Q: What chemical problem does this site on the DUF433 domain-containing protein from Actinomycetota pose for a binder?

A: It mixes aromatic and charged surface. A binder has to cover a tyrosine and a tryptophan while accommodating arginines and glutamates, which are costly to shield from water without a polar partner.

Q: The target sequence is: MSTHSGSIQRSFRLSRRTADLLDEASDASGETRNALTDRLLGEAVRTDRHPLIRFRSSEDGRREPWLIGTRLRVRQVITTVRAHGGDIDIASEYLGTAPTNVRAAVDYVADFGDEIERDIERAHEIERREKERWERGRAALT

The starting 78-residue minibinder is: GLRPYLQVQLPIAWDDYVDLVAELRRYQRKRAAAHAAGEEYSERDAERERDTERQIAQIEATIITLQSLIAQVERALA

Computed backbone of the complex, before any changes:
């Protein structure tokens, strides 16, 4: 039995302009107002606490955290840090990014590690599937 | 060393490839939908689709190069 059964209700009063922006975004994206609000607010709170982290869409429209100004996802940084015994300087060298970016990813995982583990798991499954397709395609040409 | 560097870079290249392929598939579906509706596929979307194809070609070359370098390093260690 799942102990996480769903959402809770909170009520807020929004400025008219904010409500209009939310309505416009909901109409444009096709997300319900509830789903869009939950996503935008959740991402905004995370970004406010971790100012070097931004959320971007990945495969299948899934949102995941990235380091601002880079092409590095938090999960890629954490995987690399783990592979090198927790050494931030070595990880930053191999990733081609500043140590401050690596530290920002580590700080994020300290707050949201379970989410990053799920990101890692999803990425592994997707990569496995696409590598197999890649190999079959190449084999068909030789 | 070179082997640990290559082991970090290859998975990153695969992630980029996966994202680009998914992006291309989204443009292809959008183009097919426009055709089915009897509408013209926008030049902006056509340009972005072509850019995505070029990026895929670039990342494919990178993956092949990384795989070749890894194979060379592994042969040297054998």
């Amino acid at each position: 039995m799942s102990t996480h059964s769903g959402s809770i209700q909170r009520s807020f009063r929004l400025s008219r302009r904010t409500a209009d922006l939310l309505d416009e975004a909901s109409d444009a994206s096709g997300e319900t107002r509830n789903a869009l609000t939950d996503r935008l607010l959740g991402e905004a709170v995370r970004t406010d606490r971790h100012p070097l982290i931004r959320f971007r869409s990945s495969e299948d429209g899934r949102r995941e955290p990235w380091l601002i100004g880079t092409r590095l996802r938090v999960r890629q940084v954490i995987t690399t840090v783990r592979a090198h015994g927790g050494d931030i300087d070595i990880a930053s060298e191999y990733l081609g990014t500043a140590p401050t970016n690596v530290r920002a990813a580590v700080d994020y995982v300290a707050d949201f590690g379970d989410e990053i583990e799920r990101d890692i798991e999803r990425a592994h499954e997707i990569e496995r599937r696409e590598k197999e397709r890649w190999e079959r395609g190449r084999a068909a040409l030789t | 060393g070179l082997r640990p560097y290559l082991q970090v870079q290859l998975p990153i290249a695969w992630d980029d490839y996966v994202d680009l392929v998914a992006e291309l598939r989204r443009y292809q579906r959008k183009r097919a939908a426009a055709h089915a509706a009897g509408e013209e596929y926008s030049e902006r979307d056509a340009e972005r689709e072509r850019d995505t194809e070029r990026q895929i070609a670039q990342i494919e070359a990178t993956i092949i190069t990384l795989q070749s370098l890894i194979a060379q390093v592994e042969r040297a260690l054998a």

How do they meet?

A: The binder's first helix runs from target Tyr94, past target Gln76 and several arginines, to target Trp134, which the second helix also touches. These structures, and every gain, loss or tie that follows, are computational estimates rather than measurements.

Q: Does the binder variant Q9M+Y17Q weaken or strengthen the association?

A: It is predicted to weaken it. In the starting binder, Gln9 hydrogen-bonds to the backbone of target Tyr94, and Tyr17 lies against target Trp134. Methionine cannot donate that bond and glutamine has no ring, so either loss could matter, but the variant cannot be placed reliably on the target. The start remains the current lead.

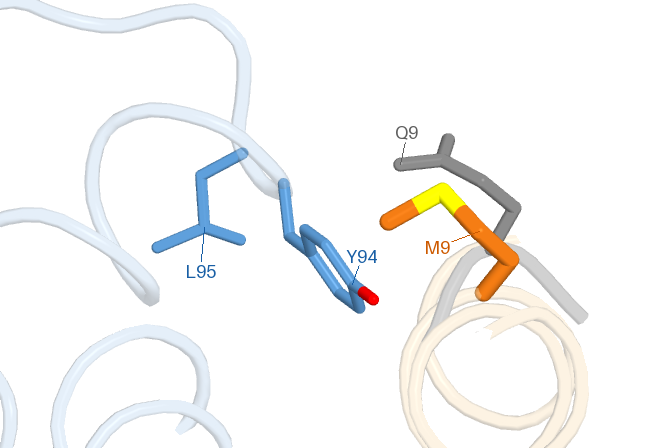
Q9M near target Tyr94 and Leu95, with the old side chain gray, the new one orange and target residues blue. Dashes in these pictures mark polar contacts in a single prediction; the discussion ignores those that don't recur across predictions.

Q: Does P4D+E23L still hold onto the target as well as before?

A: Yes, and even better by prediction, so it becomes the current lead. Binder position 4 touches target Tyr94 either way, while Leu23 gains a contact with target Glu59 that Glu23 lacked. Binder Asp16 loses its salt bridges to target Arg71 and Arg73, and binder Asp19 its hydrogen bond to the Glu59 backbone. Removing a negative charge near Glu59 may outweigh those losses, though neither substitution is tested alone.

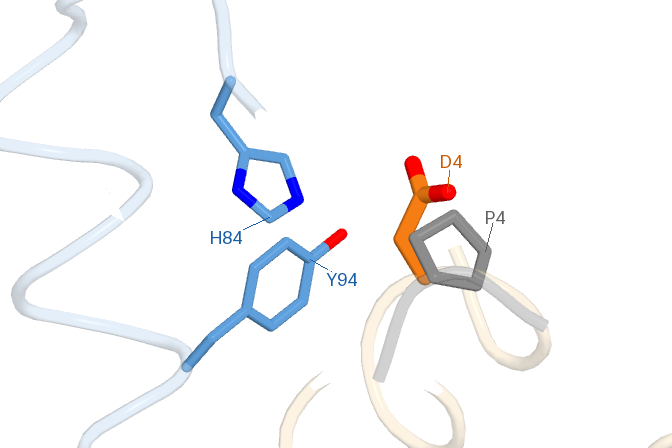
P4D with target His84 and Tyr94.

Q: How would you rate Y5W+I12L for binding?

A: Beneficial, the predictions suggest, and both carry forward. Binder Trp5 offers target Tyr94 a larger ring, and binder Leu12 settles against target Gln76, which isoleucine only grazed. Binder Asp16 regains its bridge to target Arg71, although binder Asp15 now sits near the like charge of target Glu127. A closer fit plausibly explains the pair's gain.

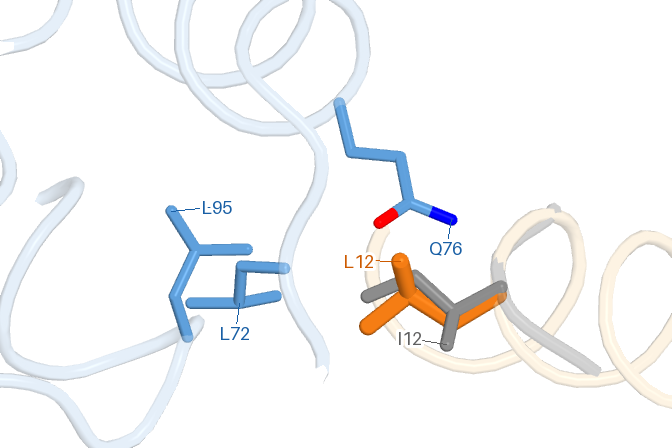
I12L with target Leu72, Gln76 and Leu95.

Q: Does D15H strengthen or weaken the association?

A: It weakens it greatly in the prediction and is dropped. On the binder's first helix, Asp15 forms a salt bridge with target Arg75 and a hydrogen bond with target Gln76. Histidine is bulkier and mostly neutral, and may not fit there, but no dependable bound arrangement emerges to show this.

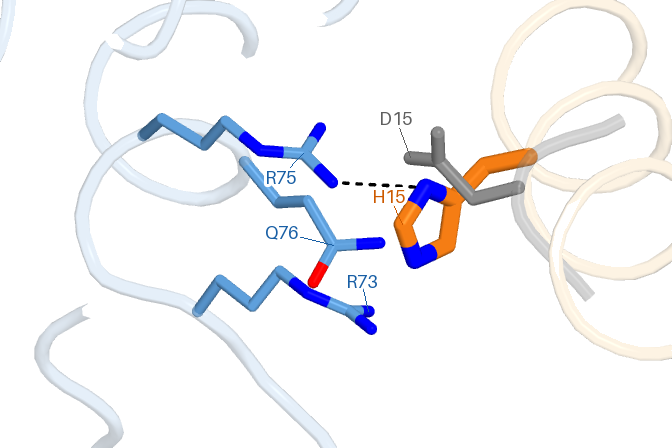
D15H with target Arg73, Arg75 and Gln76.

Q: Does D15E+E60M hold on as well as the current lead?

A: No, it is expected to hold less well, so neither stays. Binder Glu15 keeps the bridge to target Arg75 and remains near target Glu127, but loses the bond to target Gln76. Binder Val18 shifts from target Ile126 to Glu127. On the second helix, Met60 covers more of target Trp134 than glutamate did. The longer side chain at 15 may fit poorly, though methionine could share the blame.

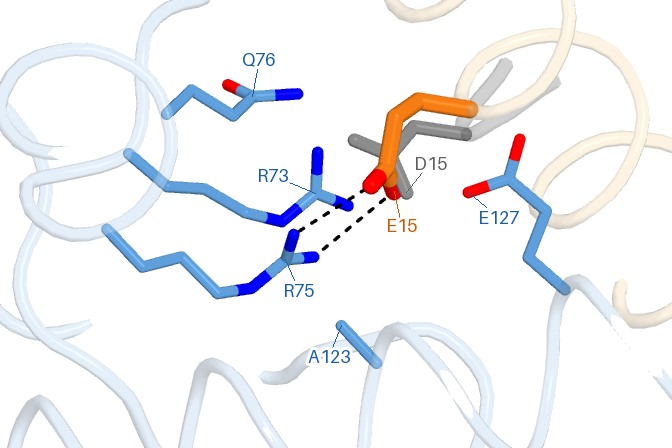
D15E with target Arg73, Arg75, Gln76 and Glu127.

Q: How does Y17V+Q67V rate as a modification?

A: Harmful to modelled binding, and the current lead stands. Binder Tyr17 rests on target Trp134 and binder Gln67 brushes it, whereas neither valine keeps a steady contact. Binder Ile63 also leaves that ring, although binder Glu60 moves against it. Poorer coverage of the tryptophan is a likely cause.

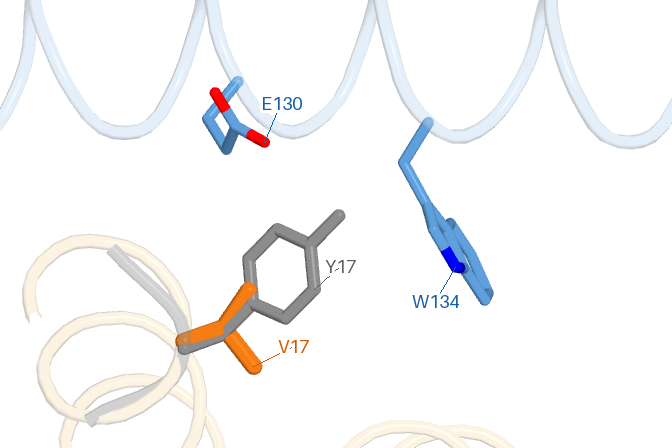
Y17V with target Glu130 and Trp134.

Q: Is the association weaker or stronger with L12V+I63V?

A: Far weaker, as computed, so both are discarded. In the current lead, Leu12 meets target Gln76 and Ile63 meets target Trp134. Shortening both could loosen the two helices' grip at once, but the variant gives no trustworthy structure for checking that.

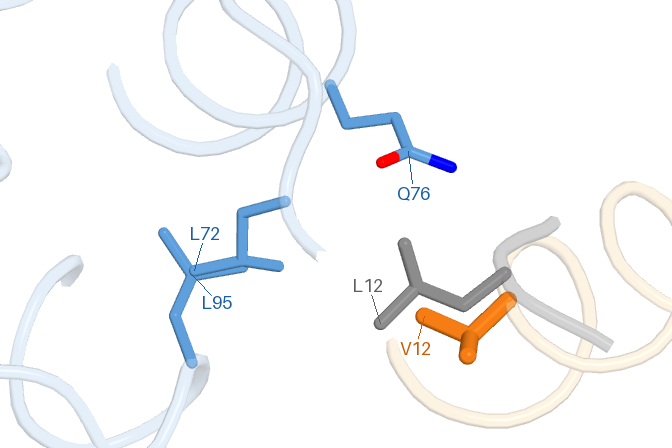
L12V with target Leu72, Gln76 and Leu95.

Q: Does the binder hold on as well with R25V?

A: Yes, about as well by prediction, and the current lead keeps arginine. Binder Arg25 bridges to target Glu130 but lies near the positive target Arg133. Valine gives up both attraction and repulsion, which may roughly cancel. Binder Glu60 also draws closer to target Trp134.

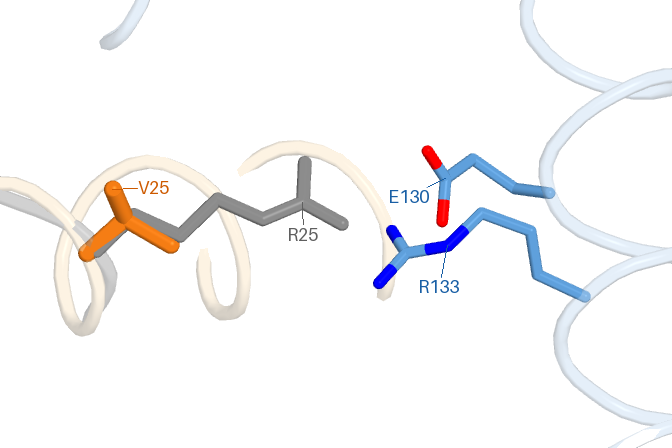
R25V with target Glu130 and Arg133.

Q: What is your rating of E60D?

A: Beneficial to predicted binding, and it joins the current lead. Binder Glu60 only skims target Trp134, while the shorter Asp60 hydrogen-bonds to it, and binder Gln67 closes against the ring too. Aspartate probably puts its carboxylate at a better distance from the indole NH.

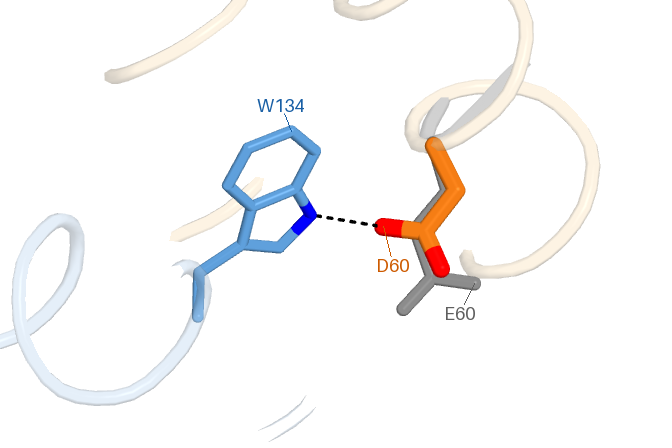
E60D with target Trp134.

Q: On this new lead, does D15H weaken or strengthen the association?

A: It again weakens the computed association greatly and is rejected. Binder His15 touches and hydrogen-bonds to target Glu127, giving up aspartate's links to target Arg75 and Gln76. Binder Gly1 and Asp4 lose target Tyr94, and binder Val8 loses target Thr80. This suggests that accommodating the ring lifts the start of the helix away.

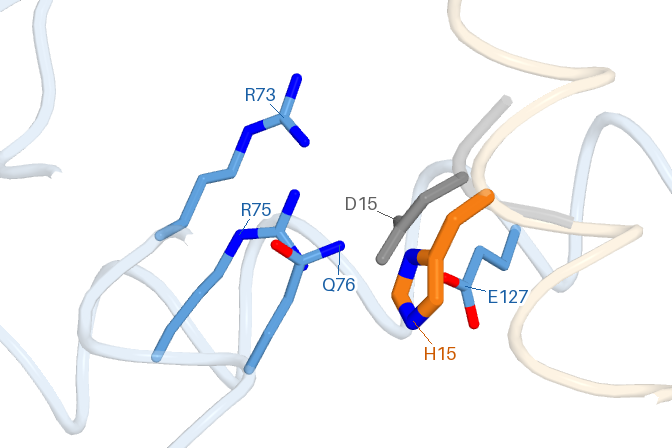
D15H with target Arg73, Arg75, Gln76 and Glu127.

Q: Does D4N+Y17W keep the same hold?

A: No, its predicted hold is poorer, and neither is kept. Binder Asn4 still touches target Tyr94, and binder Trp17 reaches target Glu130 as well as Trp134. These contacts do not explain the decline or show which substitution causes it.

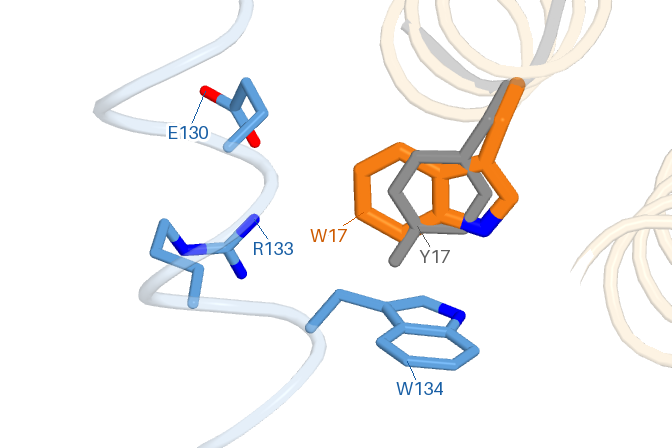
Y17W with target Glu130, Arg133 and Trp134.

Q: How would you judge P11N?

A: Beneficial in the modelling, so it carries forward. Neither residue at binder position 11 has a lasting target contact, yet binder Asp4 gains target His84 and binder Leu12 gains target Leu95. Proline lacks the backbone NH that helical hydrogen bonding needs, so replacing it may let the first helix seat better.

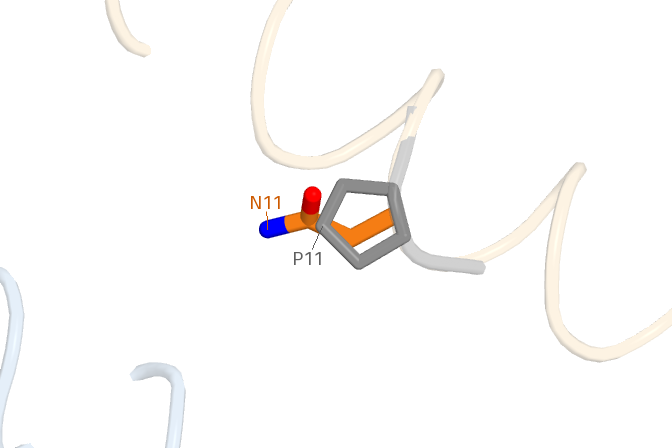
P11N, with no target residue close enough to be drawn.

Q: Does V21A tighten or loosen the association?

A: Neither, as predicted, and valine stays. Both side chains at binder position 21 only graze target Glu130, so trimming this one probably costs little.

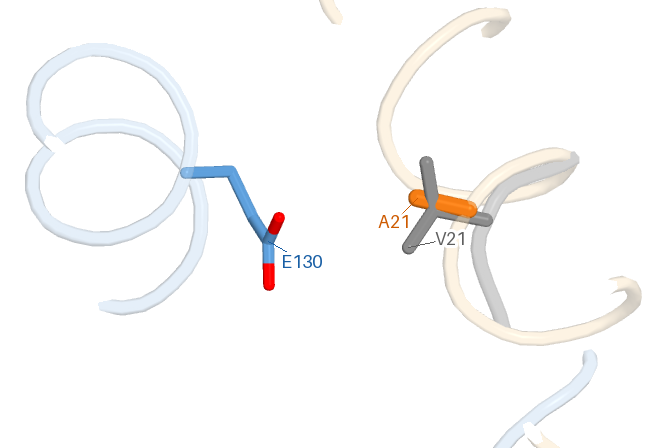
V21A with target Glu130.

Q: Does D15G still hold the target as well?

A: Yes, and it is expected to hold even better, making it the current lead. Binder Gly15 merely brushes target Glu127. Aspartate's bonds to target Arg75 and Gln76 disappear, as does the contact of binder Asp4 with target His84, but so does the repulsion from Glu127. Given the histidine and glutamate variants, this may be a cramped spot where shedding bulk and charge is worth more than a salt bridge.

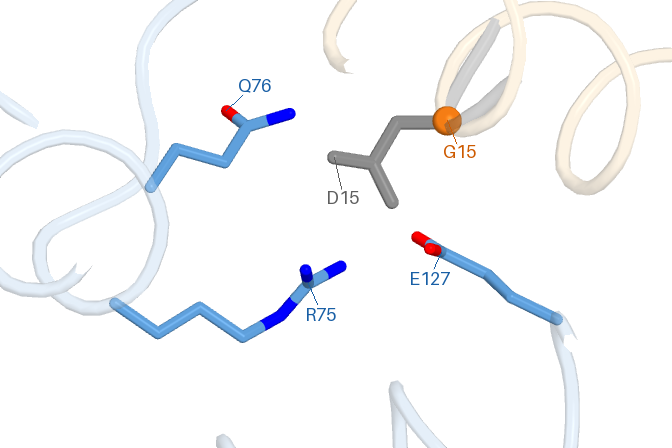
D15G with target Arg75, Gln76 and Glu127.

Q: How does R25E+D60P rate?

A: Harmful to computed binding, so the current lead is unchanged. Binder Glu25 reverses arginine's relationships, bridging to target Arg133 while facing the like charge of target Glu130. Binder Pro60 touches target Trp134 without aspartate's hydrogen bond, and binder Asp4 regains target His84. The lost bond and a proline within the second helix are plausible causes, but the charge reversal cannot be excluded.

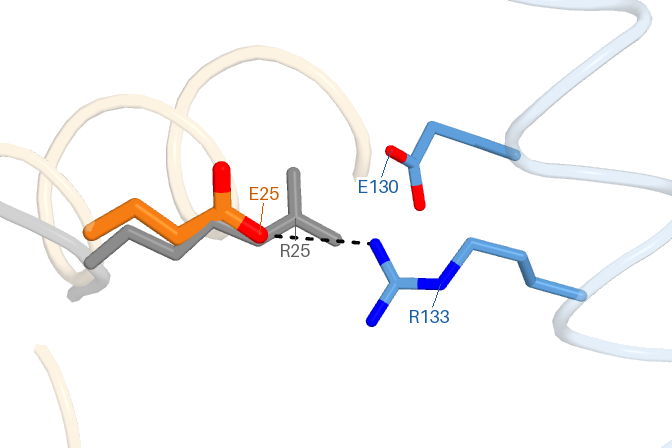
R25E with target Glu130 and Arg133.

Q: Does W5F weaken or strengthen the association?

A: It does neither in the prediction, and tryptophan stays. Either ring at binder position 5 leans on target Tyr94, suggesting that the smaller one is enough.

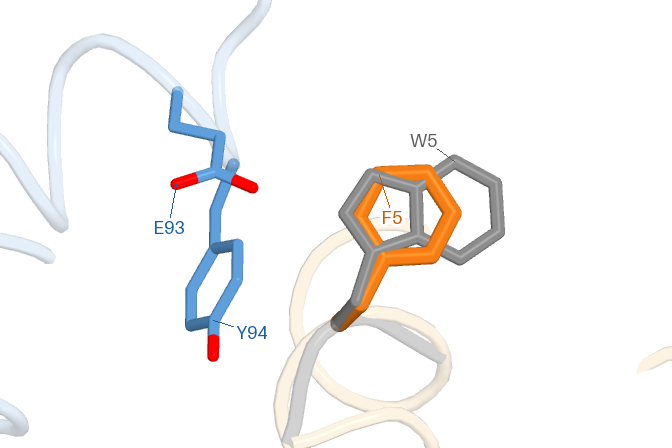
W5F with target Glu93 and Tyr94.

Q: Which design comes out best overall?

A: The one carrying P4D+Y5W+P11N+I12L+D15G+E23L+E60D, which is predicted to bind far better than the start and has a confidently modelled interface.

Its sequence is: GLRDWLQVQLNLAWGDYVDLVALLRRYQRKRAAAHAAGEEYSERDAERERDTERQIAQIDATIITLQSLIAQVERALA

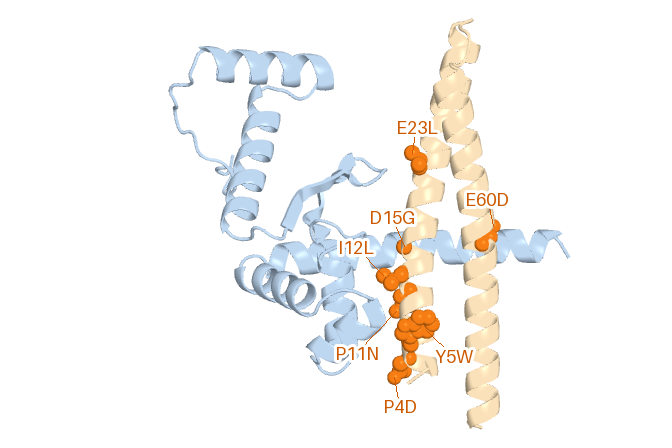
The whole final complex, with the target pale blue, the binder pale orange and side chains that differ from the start as orange spheres.

Q: What does this target want from a binder?

A: The predictions favor covering both aromatic residues. Target Tyr94 takes a ring at binder position 5, nonpolar contact from binder Val8 and hydrogen bonds from binder Gly1 and Gln9. Target Trp134 is surrounded by binder Trp14, Tyr17, Ile63 and Ile64, with a short hydrogen-bond acceptor, aspartate, at 60.

Along the binder's first helix, they favor leucine at 12, asparagine over proline at 11 and glycine at 15. The best design also pairs binder Asp16 and Asp19 with target Arg71 and Arg73, and sets binder Ala22, Leu23 and Arg26 against target Glu59. Binder positions 21 and 25 tolerate smaller side chains.

The predictions argue most clearly against bulk at binder position 15. Replacing Tyr17, shortening Leu12 and Ile63, and putting proline at 60 also look unfavorable, though that evidence comes only from paired substitutions.